Target, a bacterial trans-aconitate 2-methyltransferase: MESSTGSESFDEYADDYNAALEQGLSVSGESKDFFAAGRVAWLARCLRGERYSVARVVDFGCGTGSATPFLLDQLQAEQLTGIDVSERSLAVARETYGDHPAVFGGSGEFPADATADLVFTNGVFHHIPPDERPAAFRDIHARLKDGGYLAFWENNPWNPGTRYVMSKIPFDRDAIMVWPRQARRLAASVGLQVVRFDFQFIFPRVLGFLRPLEPCFSPFPLGAQYQMLCIKRG

Starting design, an 84-residue minibinder: DEDDEFSEEAYRRALRYFLRMMSLLRRALSSKDPEERRRLIREMAELGDEVRREGLGETFGEFMKAFPKNPRRMLRIFLEVARE

In silico complex, binder last:
Amino acid sequence: MESSTGSESFDEYADDYNAALEQGLSVSGESKDFFAAGRVAWLARCLRGERYSVARVVDFGCGTGSATPFLLDQLQAEQLTGIDVSERSLAVARETYGDHPAVFGGSGEFPADATADLVFTNGVFHHIPPDERPAAFRDIHARLKDGGYLAFWENNPWNPGTRYVMSKIPFDRDAIMVWPRQARRLAASVGLQVVRFDFQFIFPRVLGFLRPLEPCFSPFPLGAQYQMLCIKRG
Amino acid sequence: DEDDEFSEEAYRRALRYFLRMMSLLRRALSSKDPEERRRLIREMAELGDEVRREGLGETFGEFMKAFPKNPRRMLRIFLEVARE
């Protein structure tokens, strides 16, 4: 019974697929919020499978804080700390999310104290020079409590559509993608254990009725991004 | 970049999983019976879990990386597996 926990959760996906077909539902426009919500929804599902609850979350490289409402709401987190190097981005985050249980600042304002239940990062590391990535992983490790998780999201370099889009955006030409093997080596270098590795955002909007089935395909490198979920063992 | 080697055995194995997943998806899309669709989706989920446990995601990634360098060889193998 316990060994089939994943199978039982996939019955929910089947029900969602059947419901979409019955109602003829269409997925209206994709937005920045669609991807932010989707990343956190997948993370929430993974953490439920681990029977793990999050009270304190750190958004490492938070930018303007766009993940804040999704992390707080979908994980039922009590407090978010957003860390970024851009004071301009932090000012926007503070203004936008002043009514949320969230604080934003540079890494020096929030010393690593091994109290975070979760560190979440999305799309930050491809802008960090490769030789500086181990130090960033050490910082993340130091922020996690024993038994805490890292949810590491990056663009999938095996996805031809992702590579094409990035090649057309001038500010991304200096970005150096993080290959899954490189991400695993970084985690290992600081002693974080990879719990699962999943690819997400497989089906485009025109195939939106297939999106409830994406969990079945998450092991295949078809999605636009991947999540590497790691645990800090004490 | 300079490594254009790949394991033909690993590639064939990964292809069998991928083609089986595509077959299950095709059957689920063709079915008008919700109970049959539910059963097929459960099989897809179980297959996906097996692919994850076997670590085959990186094998598919190596296939995609290697394909431009060896397109005729890799297409031939794909067709051989598809005939099984």

The site centered on a hydrophobic stretch of the target, including L213, C216, F217, P219, F220 and P221, which met side chains from all three binder helices. Binder helix 2 also lay along the target helix carrying F10, A14 and Y17, while helix 3 reached target W158, R181 and R184. All structures and binding effects here are a model's predictions, presumably reasonable guesses, and none was measured. Each mutant was built from the working design, the best one up to that point, and compared with it.

## Mutant 1: L25I and R37V

Binder L25, in helix 1, rested against target F217. R37, in helix 2, lay along target Y17 and L21 and hydrogen-bonded to N18.

Predicted binding was far worse, and both edits were dropped. The model could not place the binder reliably, so there were no new contacts to interpret. Valine cannot supply arginine's reach or hydrogen bond, and both replacements are beta-branched, which helices tolerate less well. Either edit could have been responsible.

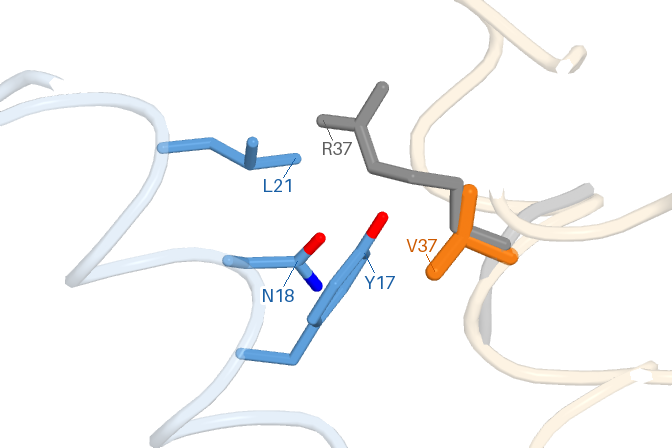
R37V beside target Y17, N18 and L21, with the old side chain gray, the new one orange and target residues blue. Only one of the repeated predictions is pictured each time, with dashes for its possible hydrogen bonds; the text follows the consensus of the predictions, so the two can differ.

## Mutant 2: F60V

Binder F60, in helix 3, sat against target F220 and P221.

With valine there, the predicted hold on the target was stronger, and F60V entered the working design. V60 still reached both residues, and binder F18 picked up target L222. A compact side chain may have let the helices settle more closely around the target loop.

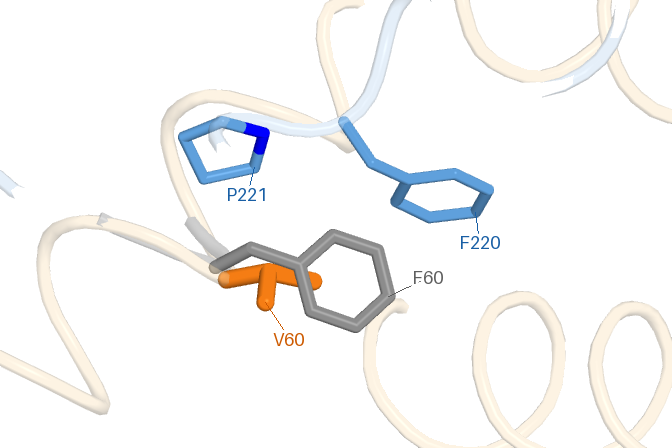
F60V with target F220 and P221.

## Mutant 3: G48R

Binder G48, in helix 2, only grazed target C216 and P219.

When arginine was introduced, the modelled complex was weaker, so the working design kept glycine. R48 leaned on both residues and hydrogen-bonded to the backbone of target P215, but binder V60 lost target F220. Fitting in the long side chain may have disturbed more useful packing nearby.

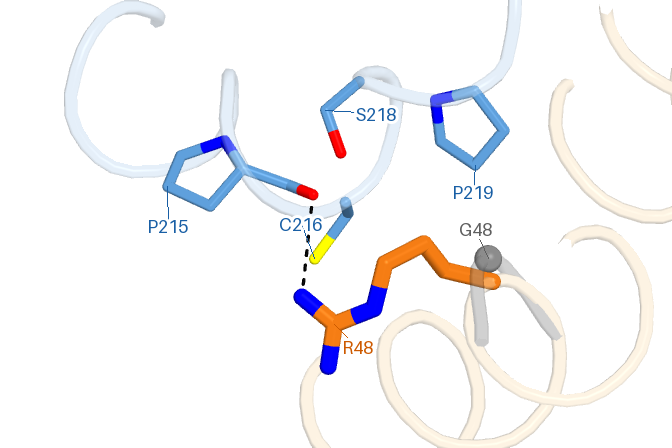
G48R among target P215, C216, S218 and P219.

## Mutant 4: V51I

Binder V51, in helix 2, nestled against target P219 and F220.

The edit brought a large loss of predicted affinity and was discarded. I51 kept both partners, but binder M22, E58 and V60 lost their contacts with target F217, W158 and F220, respectively. The spot probably had no room for an extra carbon, so the neighboring helices were displaced.

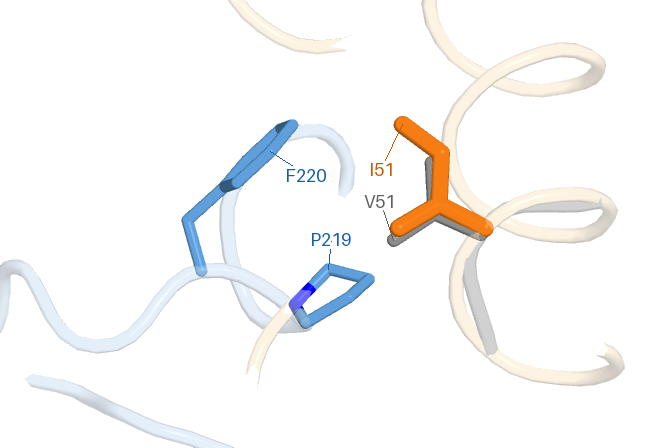
V51I near target P219 and F220, with the old binder overlaid on the new pose.

## Mutant 5: F6Y and M22Q

Binder F6, in the N-terminal loop, had no consistent target partner. M22, in helix 1, touched target F217.

Binding was predicted to be worse, and neither edit was kept. Y6 lay against target R181 and hydrogen-bonded to it, and binder E58 gained target P180, but Q22 had no lasting contact. Swapping a greasy side chain for an amide beside F217 was a plausible cause, though the edits were not separated.

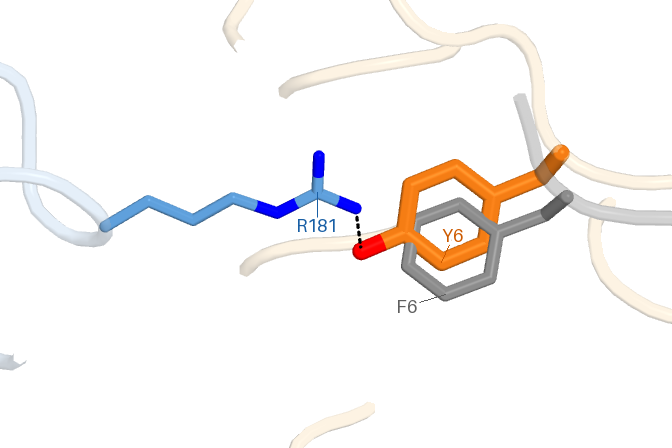
F6Y next to target R181.

## Mutant 6: D4Q and R52K

Binder D4, in the N-terminal loop, formed a salt bridge with target R181. R52, in helix 2, paired with target D198, hydrogen-bonded to S218, and touched P219 and the like-charged R196.

The computed grip weakened, so both edits were left behind. Q4 still contacted R181, with a neutral hydrogen bond. K52 retained D198 and P219 and stayed near R196's charge, but lost the S218 bond and the packing with R196. Arginine's broad, flat tip may serve several partners better than lysine's amine, although the lost D4 charge could also have mattered.

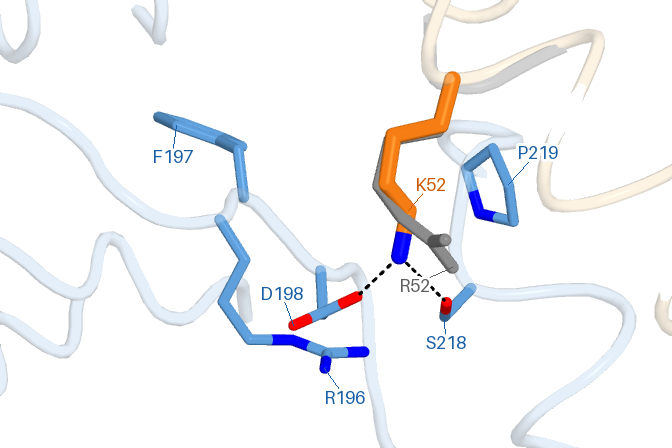
R52K with target R196, F197, D198, S218 and P219, the old binder superimposed on the new pose.

## Mutant 7: L25F and G48R

Binder L25 touched target F217, and G48 made only glancing contact with target C216 and P219.

Together these edits gave a tighter predicted complex, and both joined the working design. F25 spread across target F203, L210, L213 and F217. R48 repeated its contacts from mutant 3 and also lay against target Y13, hydrogen-bonding to it. Binder E58 gained target F199, while binder L29 lost target L210 and R52 lost target P219.

This mutant differed from mutant 3 only by L25F, so the aromatic ring apparently turned a loss into a gain, probably by filling the hydrophobic patch more completely. L25F was never tried alone, leaving open whether R48 helped in its company.

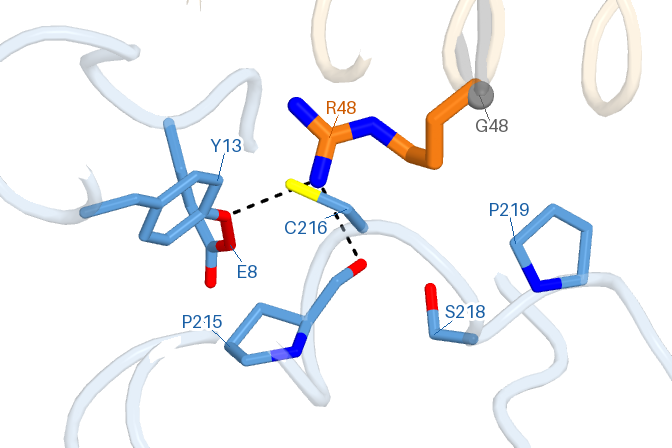
G48R with target E8, Y13, P215, C216, S218 and P219, the old binder overlaid on the new pose.

## Mutant 8: L15V and V60M

Binder L15, in helix 1, made no regular contact with the target. V60 at this stage rested on target F220.

Predicted affinity fell sharply, and the pair was rejected. V15 likewise stayed off the target, while M60 reached F220 and P221. Binder E58 gained packing with target R184 but lost F199, and binder M22 lost target F217. Methionine may have crowded the interface, or valine may have unsettled helix 1.

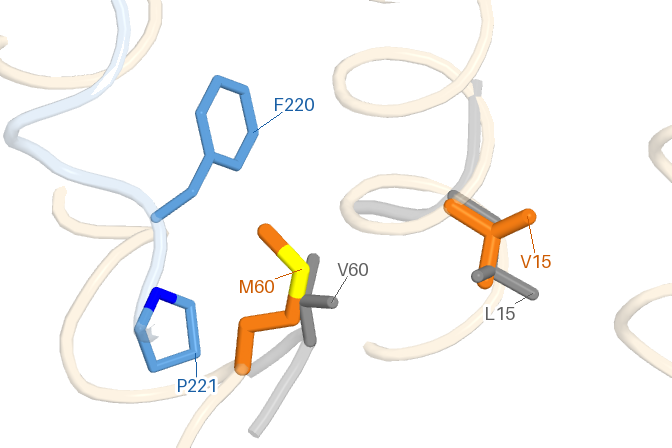
V60M and L15V, shown with target F220 and P221.

## Mutant 9: V60M

This time only binder V60, the neighbor of target F220, was replaced.

Binding was judged worse in the prediction, so valine stayed. M60 merely brushed F220 and P221, and binder E58 lost target W158 and F199. Valine had now outperformed both phenylalanine and methionine, suggesting that this position suited a small hydrophobe. The steeper drop in mutant 8 implied that L15V had added a cost of its own.

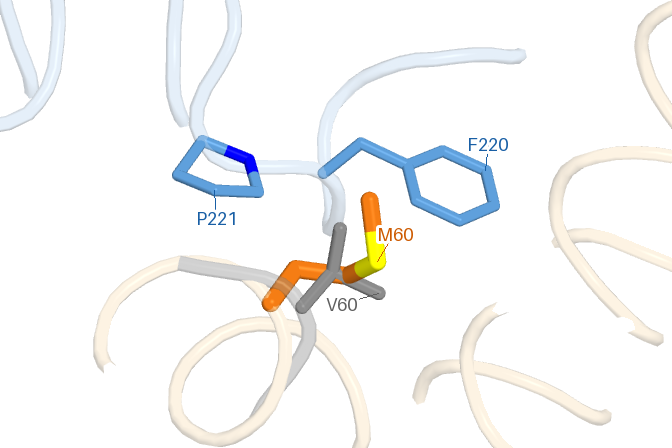
V60M beside target F220 and P221.

## Mutant 10: D4E

In the current working design, binder D4 no longer had a stable target partner.

The predicted hold was essentially unchanged, and the edit was not adopted. E4 only skimmed target R181. A slightly longer acid on a presumably mobile tail seemed to offer little.

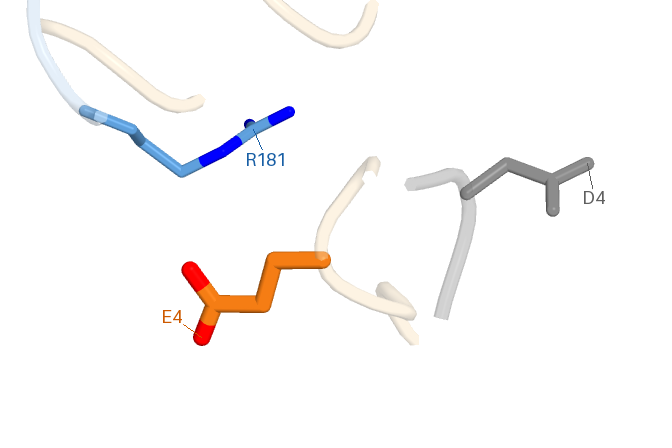
D4E near target R181, with the old binder superimposed on the new pose.

## Mutant 11: L47V

Binder L47 sat in helix 2 without steadily touching the target.

With valine introduced, the modelled complex was about as tight as before, and leucine was retained. V47 also stayed clear of the target. Neighboring R48 lost its hydrogen bond to the target P215 backbone, which suggested that this bond contributed little.

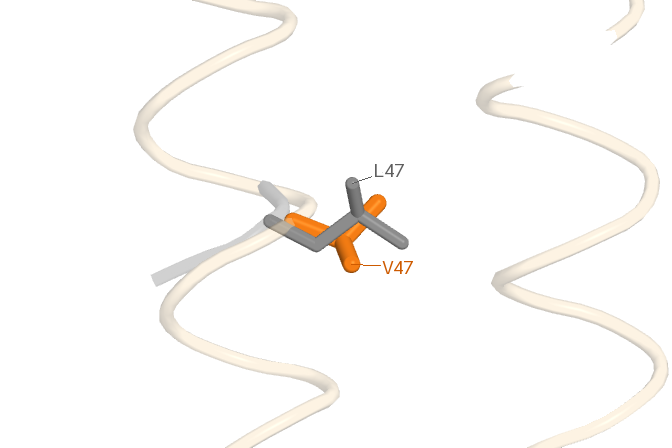
L47V, with no target residue close enough to be drawn.

## Mutant 12: E58D

Binder E58, in helix 3, lay against target W158 and F199 and formed a salt bridge with R184.

The result was a loss of predicted affinity, so glutamate remained. D58 preserved the salt bridge but neither aromatic contact. Binder M22 and V60 also lost target F217 and F220, though R52 regained target P219. Charge alone apparently was not enough: glutamate's extra methylene probably let it reach R184 while resting on the rings.

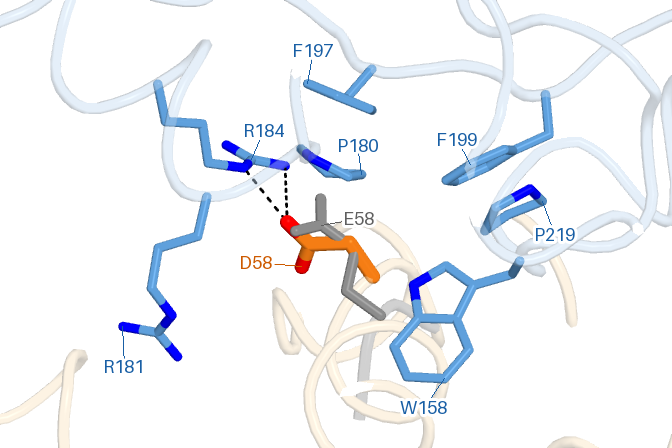
E58D among target W158, P180, R181, R184, F197, F199 and P219.

## Mutant 13: E5N and F18L

Binder E5, in the N-terminal loop, had no persistent target contact. F18, in helix 1, touched target F220 and L222.

Computed binding was worse, and neither edit went forward. N5 found no partner, and L18 kept F220 but lost L222, while binder R52 recovered target P219. The smaller hydrophobe at 18 was the likelier cause, although E5N was not tested separately.

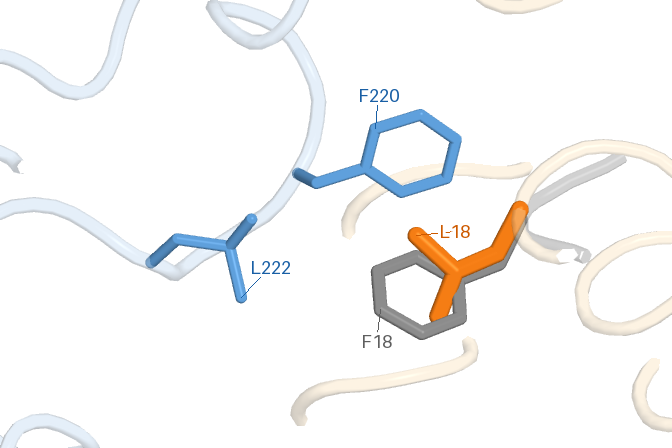
F18L with target F220 and L222.

## Mutant 14: E2G

Binder E2, near the start of the chain, did not engage the target consistently.

The binder's predicted hold stayed about the same, and the working design was left alone. G2 made no lasting contact either, as would fit a loose end outside the interface.

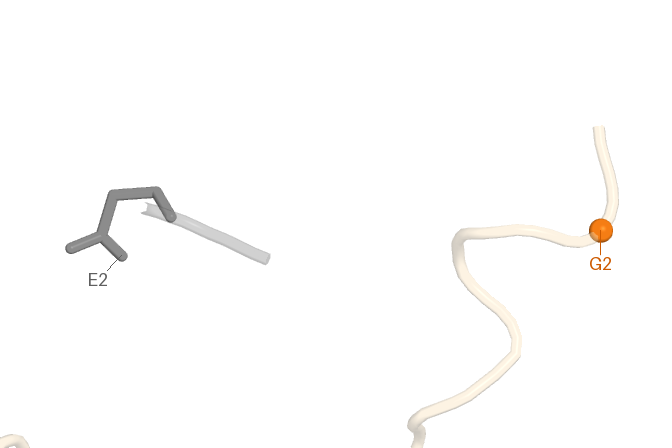
E2G, with the old binder overlaid on the new pose and no target residue near enough to show.

## Mutant 15: D3E

Binder D3, in the same loop, faintly touched target R181.

The modelled complex was not appreciably different, so the edit was not kept. E3 had no steady contact, and the fleeting encounter with R181 had presumably been worth little.

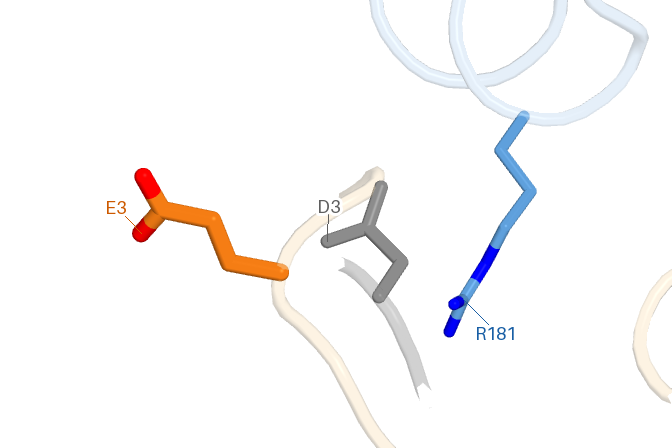
D3E and target R181.

## What the target wanted

The best design overall was mutant 7, carrying L25F, G48R and F60V: DEDDEFSEEAYRRALRYFLRMMSLFRRALSSKDPEERRRLIREMAELRDEVRREGLGETVGEFMKAFPKNPRRMLRIFLEVARE

Its predicted binding was far better than the starting design's, and its interface was modelled with confidence.

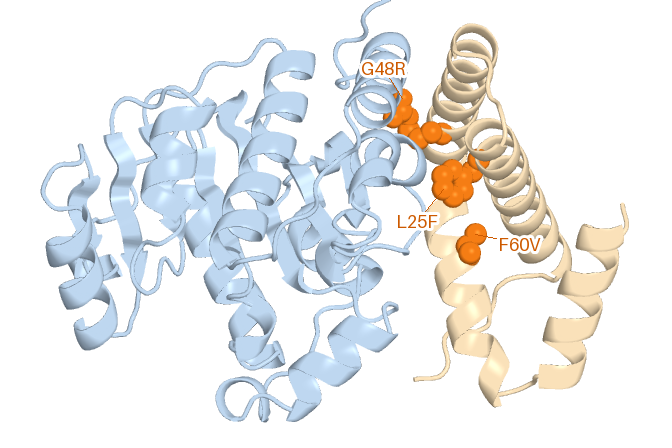
The final complex, with the target pale blue, the binder pale orange and side chains that differ from the start as orange spheres.

The predictions favored hydrophobic side chains sized to their spots. Binder F25 covered the patch of target F203, L210, L213 and F217, and F18 spanned target F220 and L222, with M21 and M22 adding cover on F217. Near target P219 and F220, compact valines did best at binder positions 51 and 60.

Around that core, the predictions favored long charged residues that also packed: binder E58 by target W158, F199 and R184, and probably R52 by target D198 and S218. R48 belonged to an improvement only alongside F25. Binder R37, R38, I41, R42 and A45 lined the target's N-terminal helix, though none was tested alone.

The clearest things to avoid, by these predictions, were extra bulk at 51 or 60 and a shorter acid at 58. Less certainly, since they came in pairs, L15V, F18L, M22Q, L25I, R37V and R52K looked risky. Single edits at positions 2 to 4 and 47 made little predicted difference, and new contacts were no guarantee of a gain when packing on target F217 or F220 was lost.